The target is an RNA polymerase sigma-70 region 4 domain-containing protein from Acidimicrobiia.

Target sequence: MTAIDDPTARLVQALSDLEAAAQANVQRTRELQRRARALSRSLQAGKNIVDLVTSEEPPRMVELVTSNMAALETTGAEFRAAEALALRAEGLTIEAIADLFGVTRQRISALLKQKAAEPS

Starting minibinder: SAEEIVAELRRLIDRFESLADELERAERSGDKELIERLSDQLASTLKNIRQLIKDNAGELGSTVEGLIVLVRFLSIYEKYASIFARHWWRIF

In silico complex, binder last:
Amino acid sequence: MTAIDDPTARLVQALSDLEAAAQANVQRTRELQRRARALSRSLQAGKNIVDLVTSEEPPRMVELVTSNMAALETTGAEFRAAEALALRAEGLTIEAIADLFGVTRQRISALLKQKAAEPS
Amino acid sequence: SAEEIVAELRRLIDRFESLADELERAERSGDKELIERLSDQLASTLKNIRQLIKDNAGELGSTVEGLIVLVRFLSIYEKYASIFARHWWRIF
């Protein structure tokens, strides 16, 4: 069994990716808050909003938001799939996995089916 | 329009917060069926928020009102961190 085919190794990798995404999300949120405070001060000082927006240093504030959303969506989906696959490999039924996570059997079944069909 | 997008996003965030508060109450009462329904509705609302932002990122990022509502949206992750941790599987 190779590391790619090993459900435990896949779950460990997915956890590592999720931890990295969470760390990056914290940093992006802090940066967004900093920029929001700076923008507020600039507007109160009478600066023009068009000038402030067009001179915005990349990544833009909206990109900080969409990057956080994408990071959670991508790493969260892989973590759920890797966790469900690992439990399936340990012999848990779809119903037992669903009960453990508090979701429907249909959600677990669809997740397992989707991940089994996706090329890697 | 920008005004319409911001108004809809604000409405969805308000709905998310209302559902989150209801979910916390349902958790305290131990009503498992209600917890499941509310967490599903919460997850669906969050999905709608994310889609609206993805579809309108340029317009939201170009207006003061858009930026304000985006900051409010990200604050949800901090404000409701315990709900996200308890219901991770339904929400994400």

All structures and binding effects described here are computed predictions, not measurements.

What does p.Val71Trp do to the binder, whose Val71, in helix 3, rests against target Leu32?

Prediction: A loss, so the starting design stays. The mutant cannot be placed reliably on the target, perhaps because tryptophan is too bulky here.

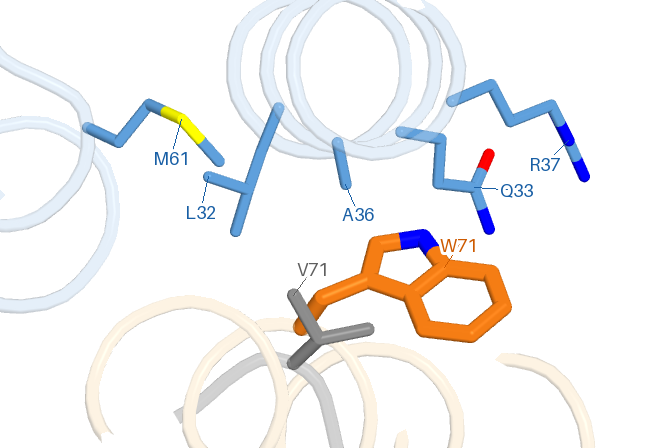
The binder's p.Val71Trp, old side chain gray and new one orange, with target Leu32, Gln33 and Ala36 in blue. Dashes in these pictures mark polar contacts in a single prediction; only those that persist from model to model count as bonds in the text.

Binder Glu36 has no stable partner, while Lys54 touches target Met69 and forms a salt bridge with target Glu73. How does p.Glu36Gln/p.Lys54Arg fare?

Prediction: About level, and neither mutation is kept. Gln36 grazes target Gly102, and Arg54 retains both of lysine's interactions, probably because it is also long and positive.

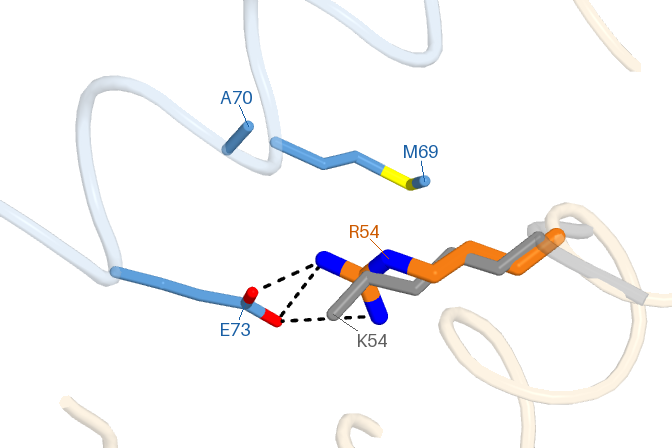
The p.Lys54Arg mutation with target Met69 and Glu73.

In helix 2, binder Gly61 lightly brushes target Val53 and Val62. What follows from p.Gly61Met?

Prediction: This mutant shows a loss and has no dependable placement. A long, nonpolar side chain may suit this spot poorly.

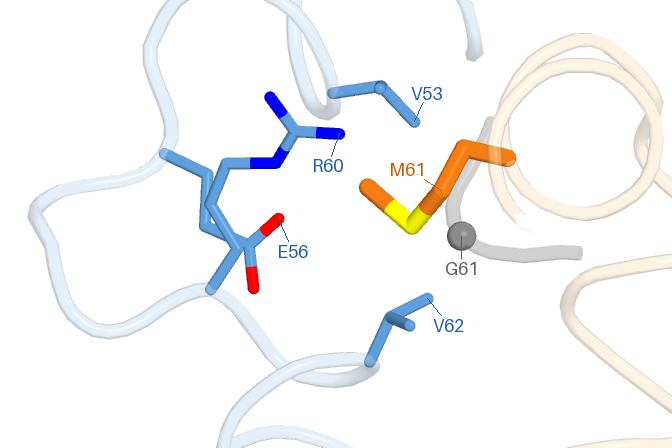
The p.Gly61Met mutation with target Val53, Glu56, Arg60 and Val62.

What about p.Ile53Met/p.Trp88Glu? Binder Ile53 meets target Met69, and binder Trp88 lies against target Leu18, Gly76 and Phe79.

Prediction: A loss, with the complex left uncertain. Putting a charge on a nonpolar patch is a plausible cause, but neither mutation is tested alone.

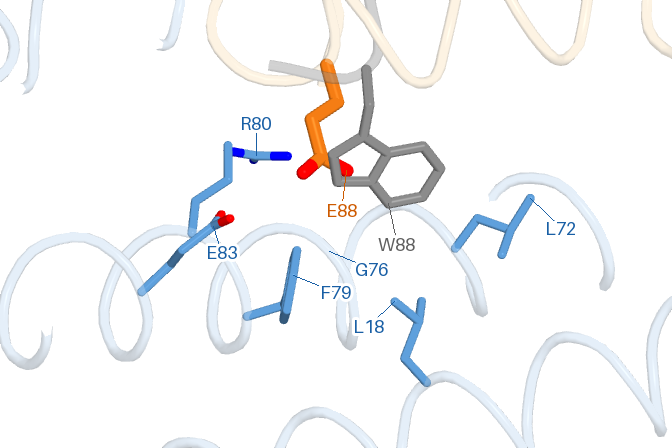
The p.Trp88Glu mutation with target Leu18, Gly76 and Phe79.

Does the charge reversal p.Glu36Lys matter, at a helix 2 position without a lasting target contact?

Prediction: Essentially no change. Lysine finds no steady partner either, which may explain the indifference to charge.

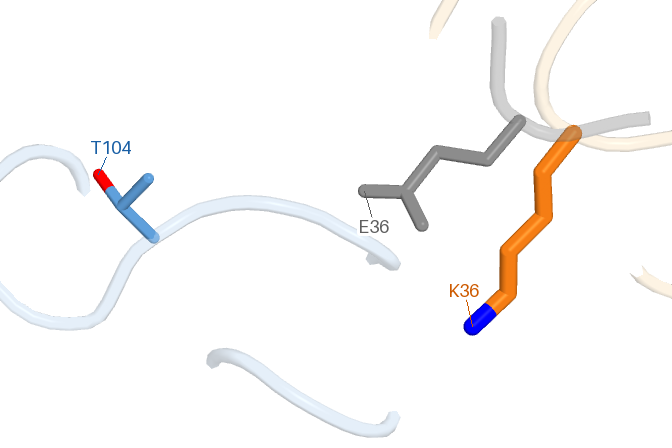
The p.Glu36Lys mutation with target Thr104.

Binder Leu67, in helix 3, leans on target Met61. How does p.Leu67Val compare?

Prediction: It brings a loss, and no trustworthy arrangement emerges. Valine is shorter and less favorable in helices, so it may struggle to reach the methionine.

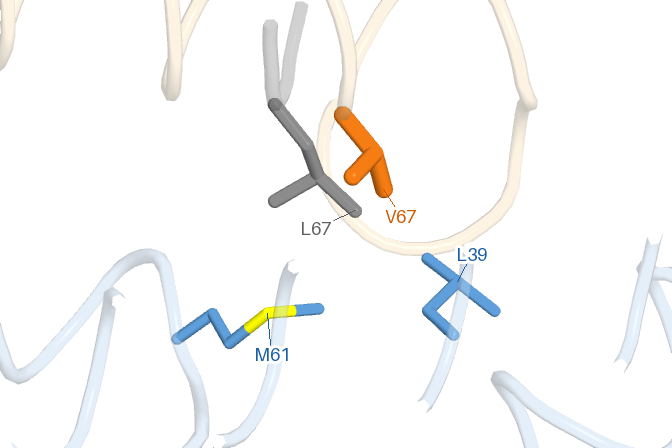
The p.Leu67Val mutation with target Leu39 and Met61.

What happens with p.Glu78Asp, which shortens a helix 3 side chain that only just reaches target Gln33?

Prediction: Little difference. Asp78 has no regular partner, while binder Leu74 picks up target Asn68. The faint original contact probably contributes little.

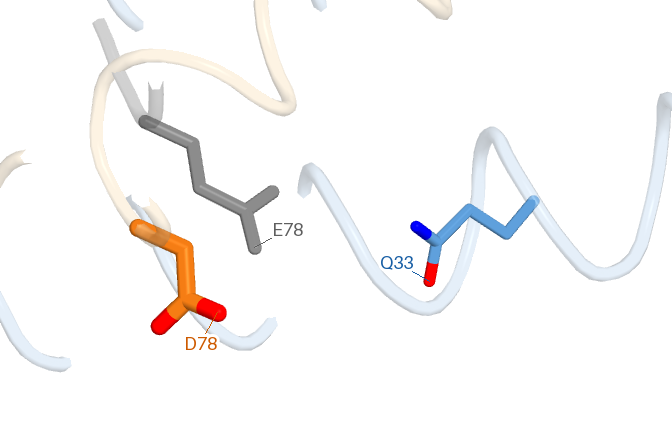
The p.Glu78Asp mutation with target Gln33.

Binder Ser62, in helix 2, skims target Val53. What does p.Ser62Val do?

Prediction: The result is neutral, leaving the starting sequence as the best design so far. Val62 settles against target Val53, and binder Leu74 adds target Thr29 and Asn68, yet these extra contacts bring no clear benefit.

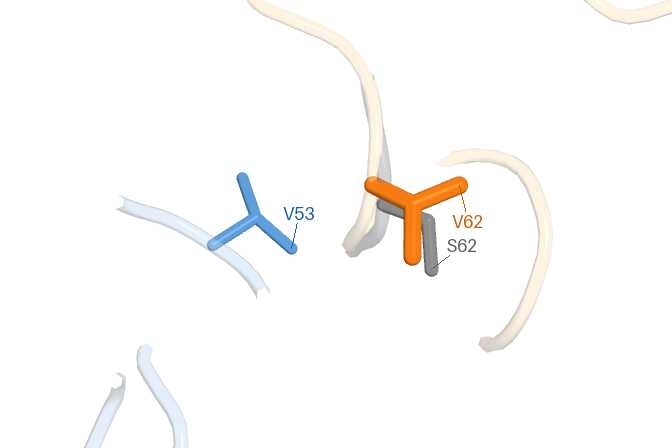
The p.Ser62Val mutation with target Val53.

And p.Ser75Thr, at a helix 3 serine with no consistent target contact?

Prediction: A gain, making this the best design so far. Thr75 hydrogen-bonds to target Gln33, binder Leu67 reaches target Leu39, and binder Leu74 meets target Thr29 and Asn68. Meanwhile, binder Ile53 and Lys54 let go of target Met69, and the Lys54 salt bridge disappears. Threonine's extra methyl group may orient its hydroxyl for bonding and help seat helix 3.

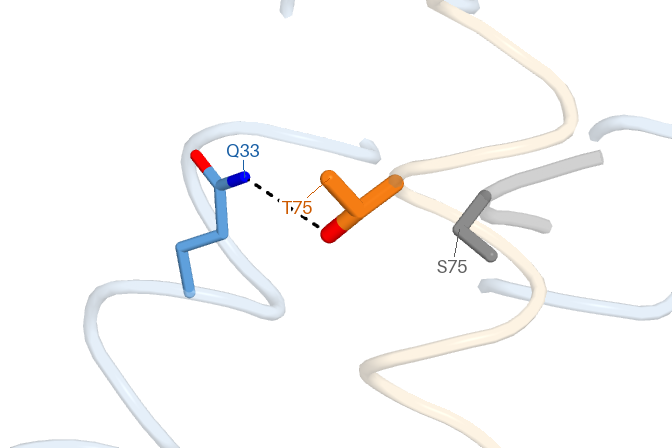
The p.Ser75Thr mutation with target Gln33.

Binder Leu67 now sits against target Leu39 and Met61. What comes of p.Leu67Gln?

Prediction: A large loss, and the mutant is set aside. Gln67 keeps target Met61 and hydrogen-bonds to target Glu56 but gives up target Leu39, while binder Tyr77 loses target Met69. In this setting, the new bond may not repay the lost nonpolar packing.

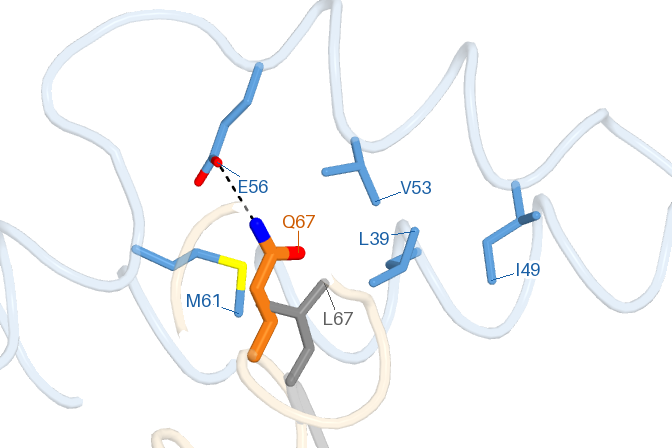
The p.Leu67Gln mutation with target Leu39, Glu56 and Met61.

How about p.Leu67Gln/p.Ile68Leu, which replaces that same leucine along with its binder neighbor Ile68, a residue with no stable target partner?

Prediction: The pair yields a gain over the best design so far, and both mutations are carried forward. Gln67 again engages target Glu56 and Met61, while Leu68 grazes target Leu39. Since Gln67 alone gives a large predicted loss, Leu68 makes the difference in its presence. It may cover the nonpolar surface that glutamine vacates, though so light a touch hardly explains the whole reversal.

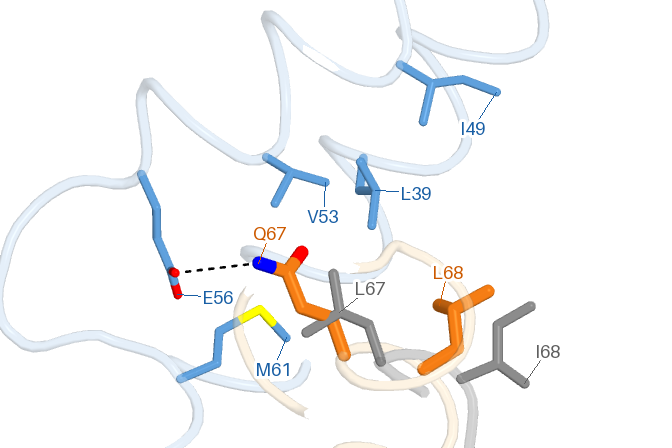
The p.Leu67Gln/p.Ile68Leu mutations with target Leu39, Glu56 and Met61.

Binder Leu60, in helix 2, makes no lasting contact with the target. What is the effect of p.Leu60Ile?

Prediction: No appreciable change, so leucine stays. Isoleucine does not engage the target either, which likely makes the swap unimportant.

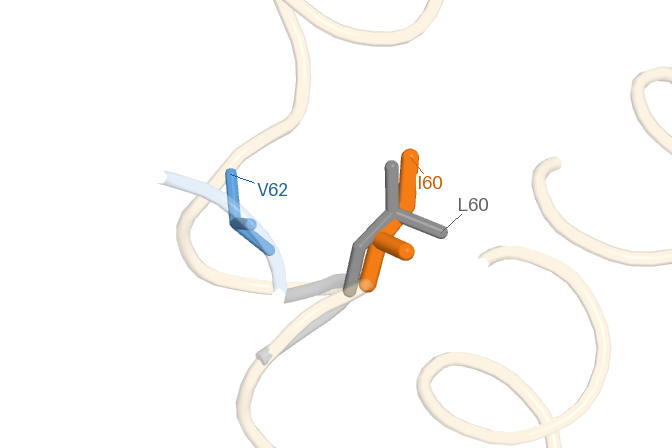
The p.Leu60Ile mutation with target Val62.

In helix 3, binder Leu70 contacts target Val62 and Val65, and binder Phe73 covers target Val65 and Met69. Where does p.Leu70Phe/p.Phe73Leu lead?

Prediction: To a large loss, with no reliable docking arrangement. Both positions remain hydrophobic, suggesting that shape matters, although either mutation could be responsible.

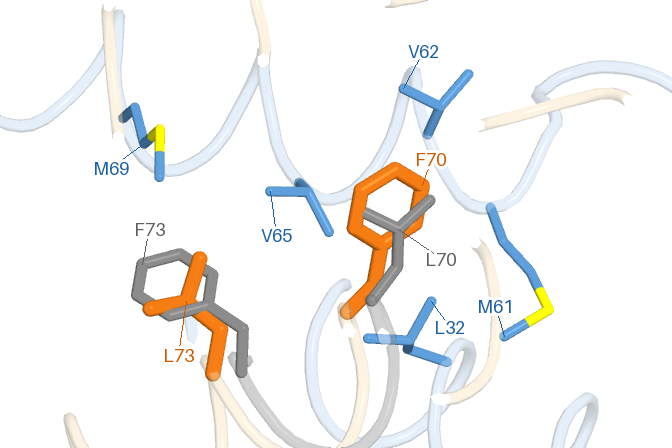
The p.Leu70Phe/p.Phe73Leu mutations with target Val62, Val65 and Met69.

What of p.Ile53His/p.Arg90Gln? Binder Ile53 now only brushes target Val62, Val65 and Thr66, while binder Arg90 hydrogen-bonds to the backbone of target Gly102.

Prediction: The loss is large, and the binder's position becomes uncertain. Histidine may be too polar beside the valines, or glutamine too short for the backbone bond; the two effects cannot be separated.

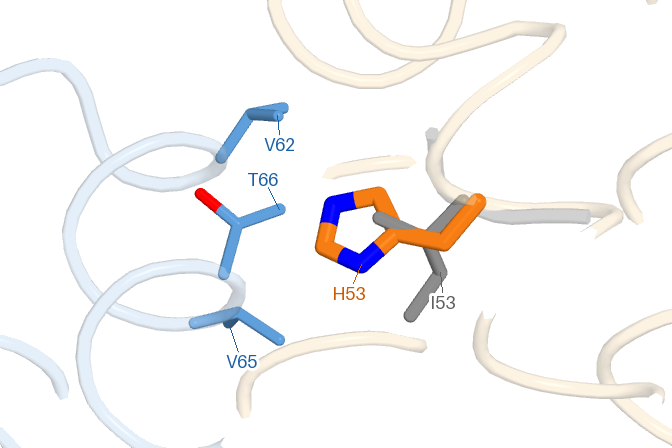
The p.Ile53His mutation, laid onto the earlier design's pose, with target Val62, Val65 and Thr66.

Binder Gly61 now lies just within reach of target Val53, Glu56 and Arg60. How does p.Gly61Asn fare?

Prediction: A gain makes this mutant the best design so far. Asn61 hydrogen-bonds to target Glu56 and the backbone of target Val62, and nestles against target Arg60 and Val62. Its compact amide seems to satisfy polar groups that methionine, tried in the starting design, could not.

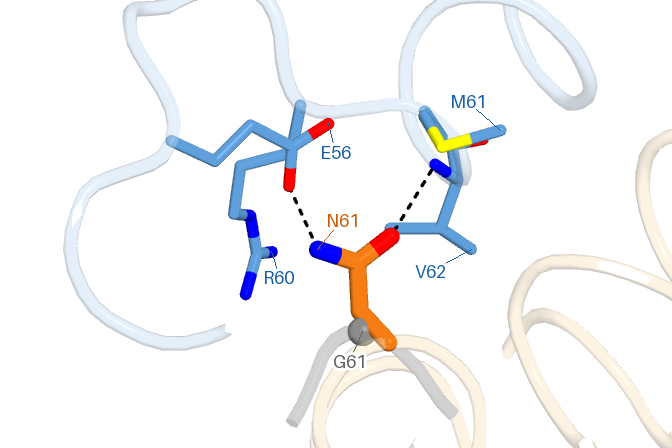
The p.Gly61Asn mutation with target Glu56, Arg60 and Val62.

Binder Arg50, in helix 2, touches target Met69 and forms a salt bridge with target Glu73; binder Phe84, in helix 3, meets target Leu72. What does p.Arg50Lys/p.Phe84Leu change?

Prediction: Little overall, and the pair is not kept. Both replacements preserve those contacts, probably because their chemistry is similar. Hydrogen bonds involving backbone atoms appear from binder Ala85 and Arg86 to target Arg80, and from binder Trp88 to target Glu73. Possibly offsetting these, Trp88 leaves target Leu18 and binder Trp89 loses its hydrogen bond to target Glu83.

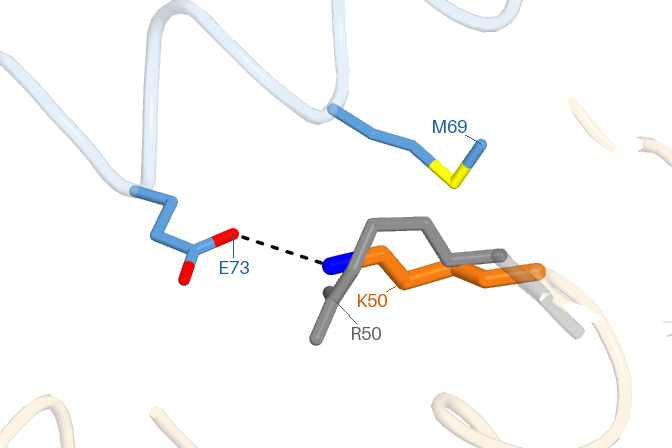
The p.Arg50Lys mutation with target Met69 and Glu73.

The best design overall carries p.Gly61Asn/p.Leu67Gln/p.Ile68Leu/p.Ser75Thr. It shows a large predicted gain over the start, and its interface is modelled with confidence.

Final sequence: SAEEIVAELRRLIDRFESLADELERAERSGDKELIERLSDQLASTLKNIRQLIKDNAGELNSTVEGQLVLVRFLTIYEKYASIFARHWWRIF

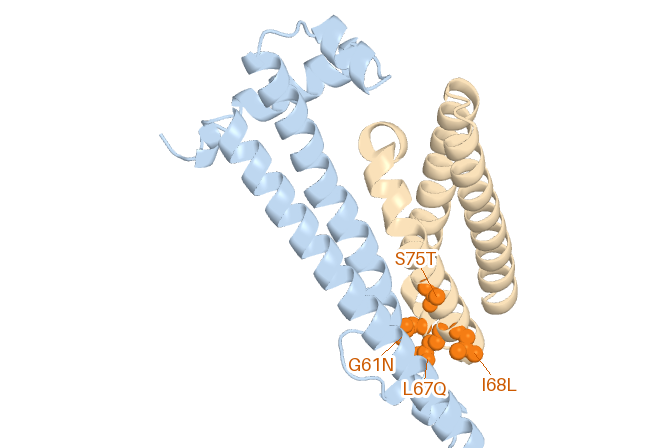
The whole final complex, target pale blue and binder pale orange, with side chains that differ from the start as orange spheres.

The predictions favor a binder whose helix 3 presents a closely fitted hydrophobic face. Binder Val64, Leu70, Val71, Phe73 and Leu74 cover a target surface that includes Leu32, Leu39, Val62, Val65 and Met69. Farther along, the binder's aromatic Tyr77, Phe84, Trp88 and loop residue Phe92 gather around target Leu72, with leucine apparently acceptable at 84. Binder Trp89 reaches target Phe101, Val103, Ile108 and Leu111.

Around that face, the predictions favor compact polar side chains with specific partners: asparagine at binder position 61 for target Glu56 and the Val62 backbone, and threonine at 75 for target Gln33. The design also retains a positive charge at 50 for target Glu73 and arginine at 90 for the backbone of target Gly102. Binder Gln67 is favored only alongside Leu68; in the final model it rests on target Met61, and the bond to target Glu56 comes from Asn61 instead.

The changes tried at binder positions 36, 54, 60, 62 and 78 make little predicted difference. The predictions argue against tryptophan at 71, methionine at 61, and valine or an unaccompanied glutamine at 67. They also disfavor exchanging the side chains at 70 and 73, and the paired replacements tried for Ile53 with Trp88 or Arg90.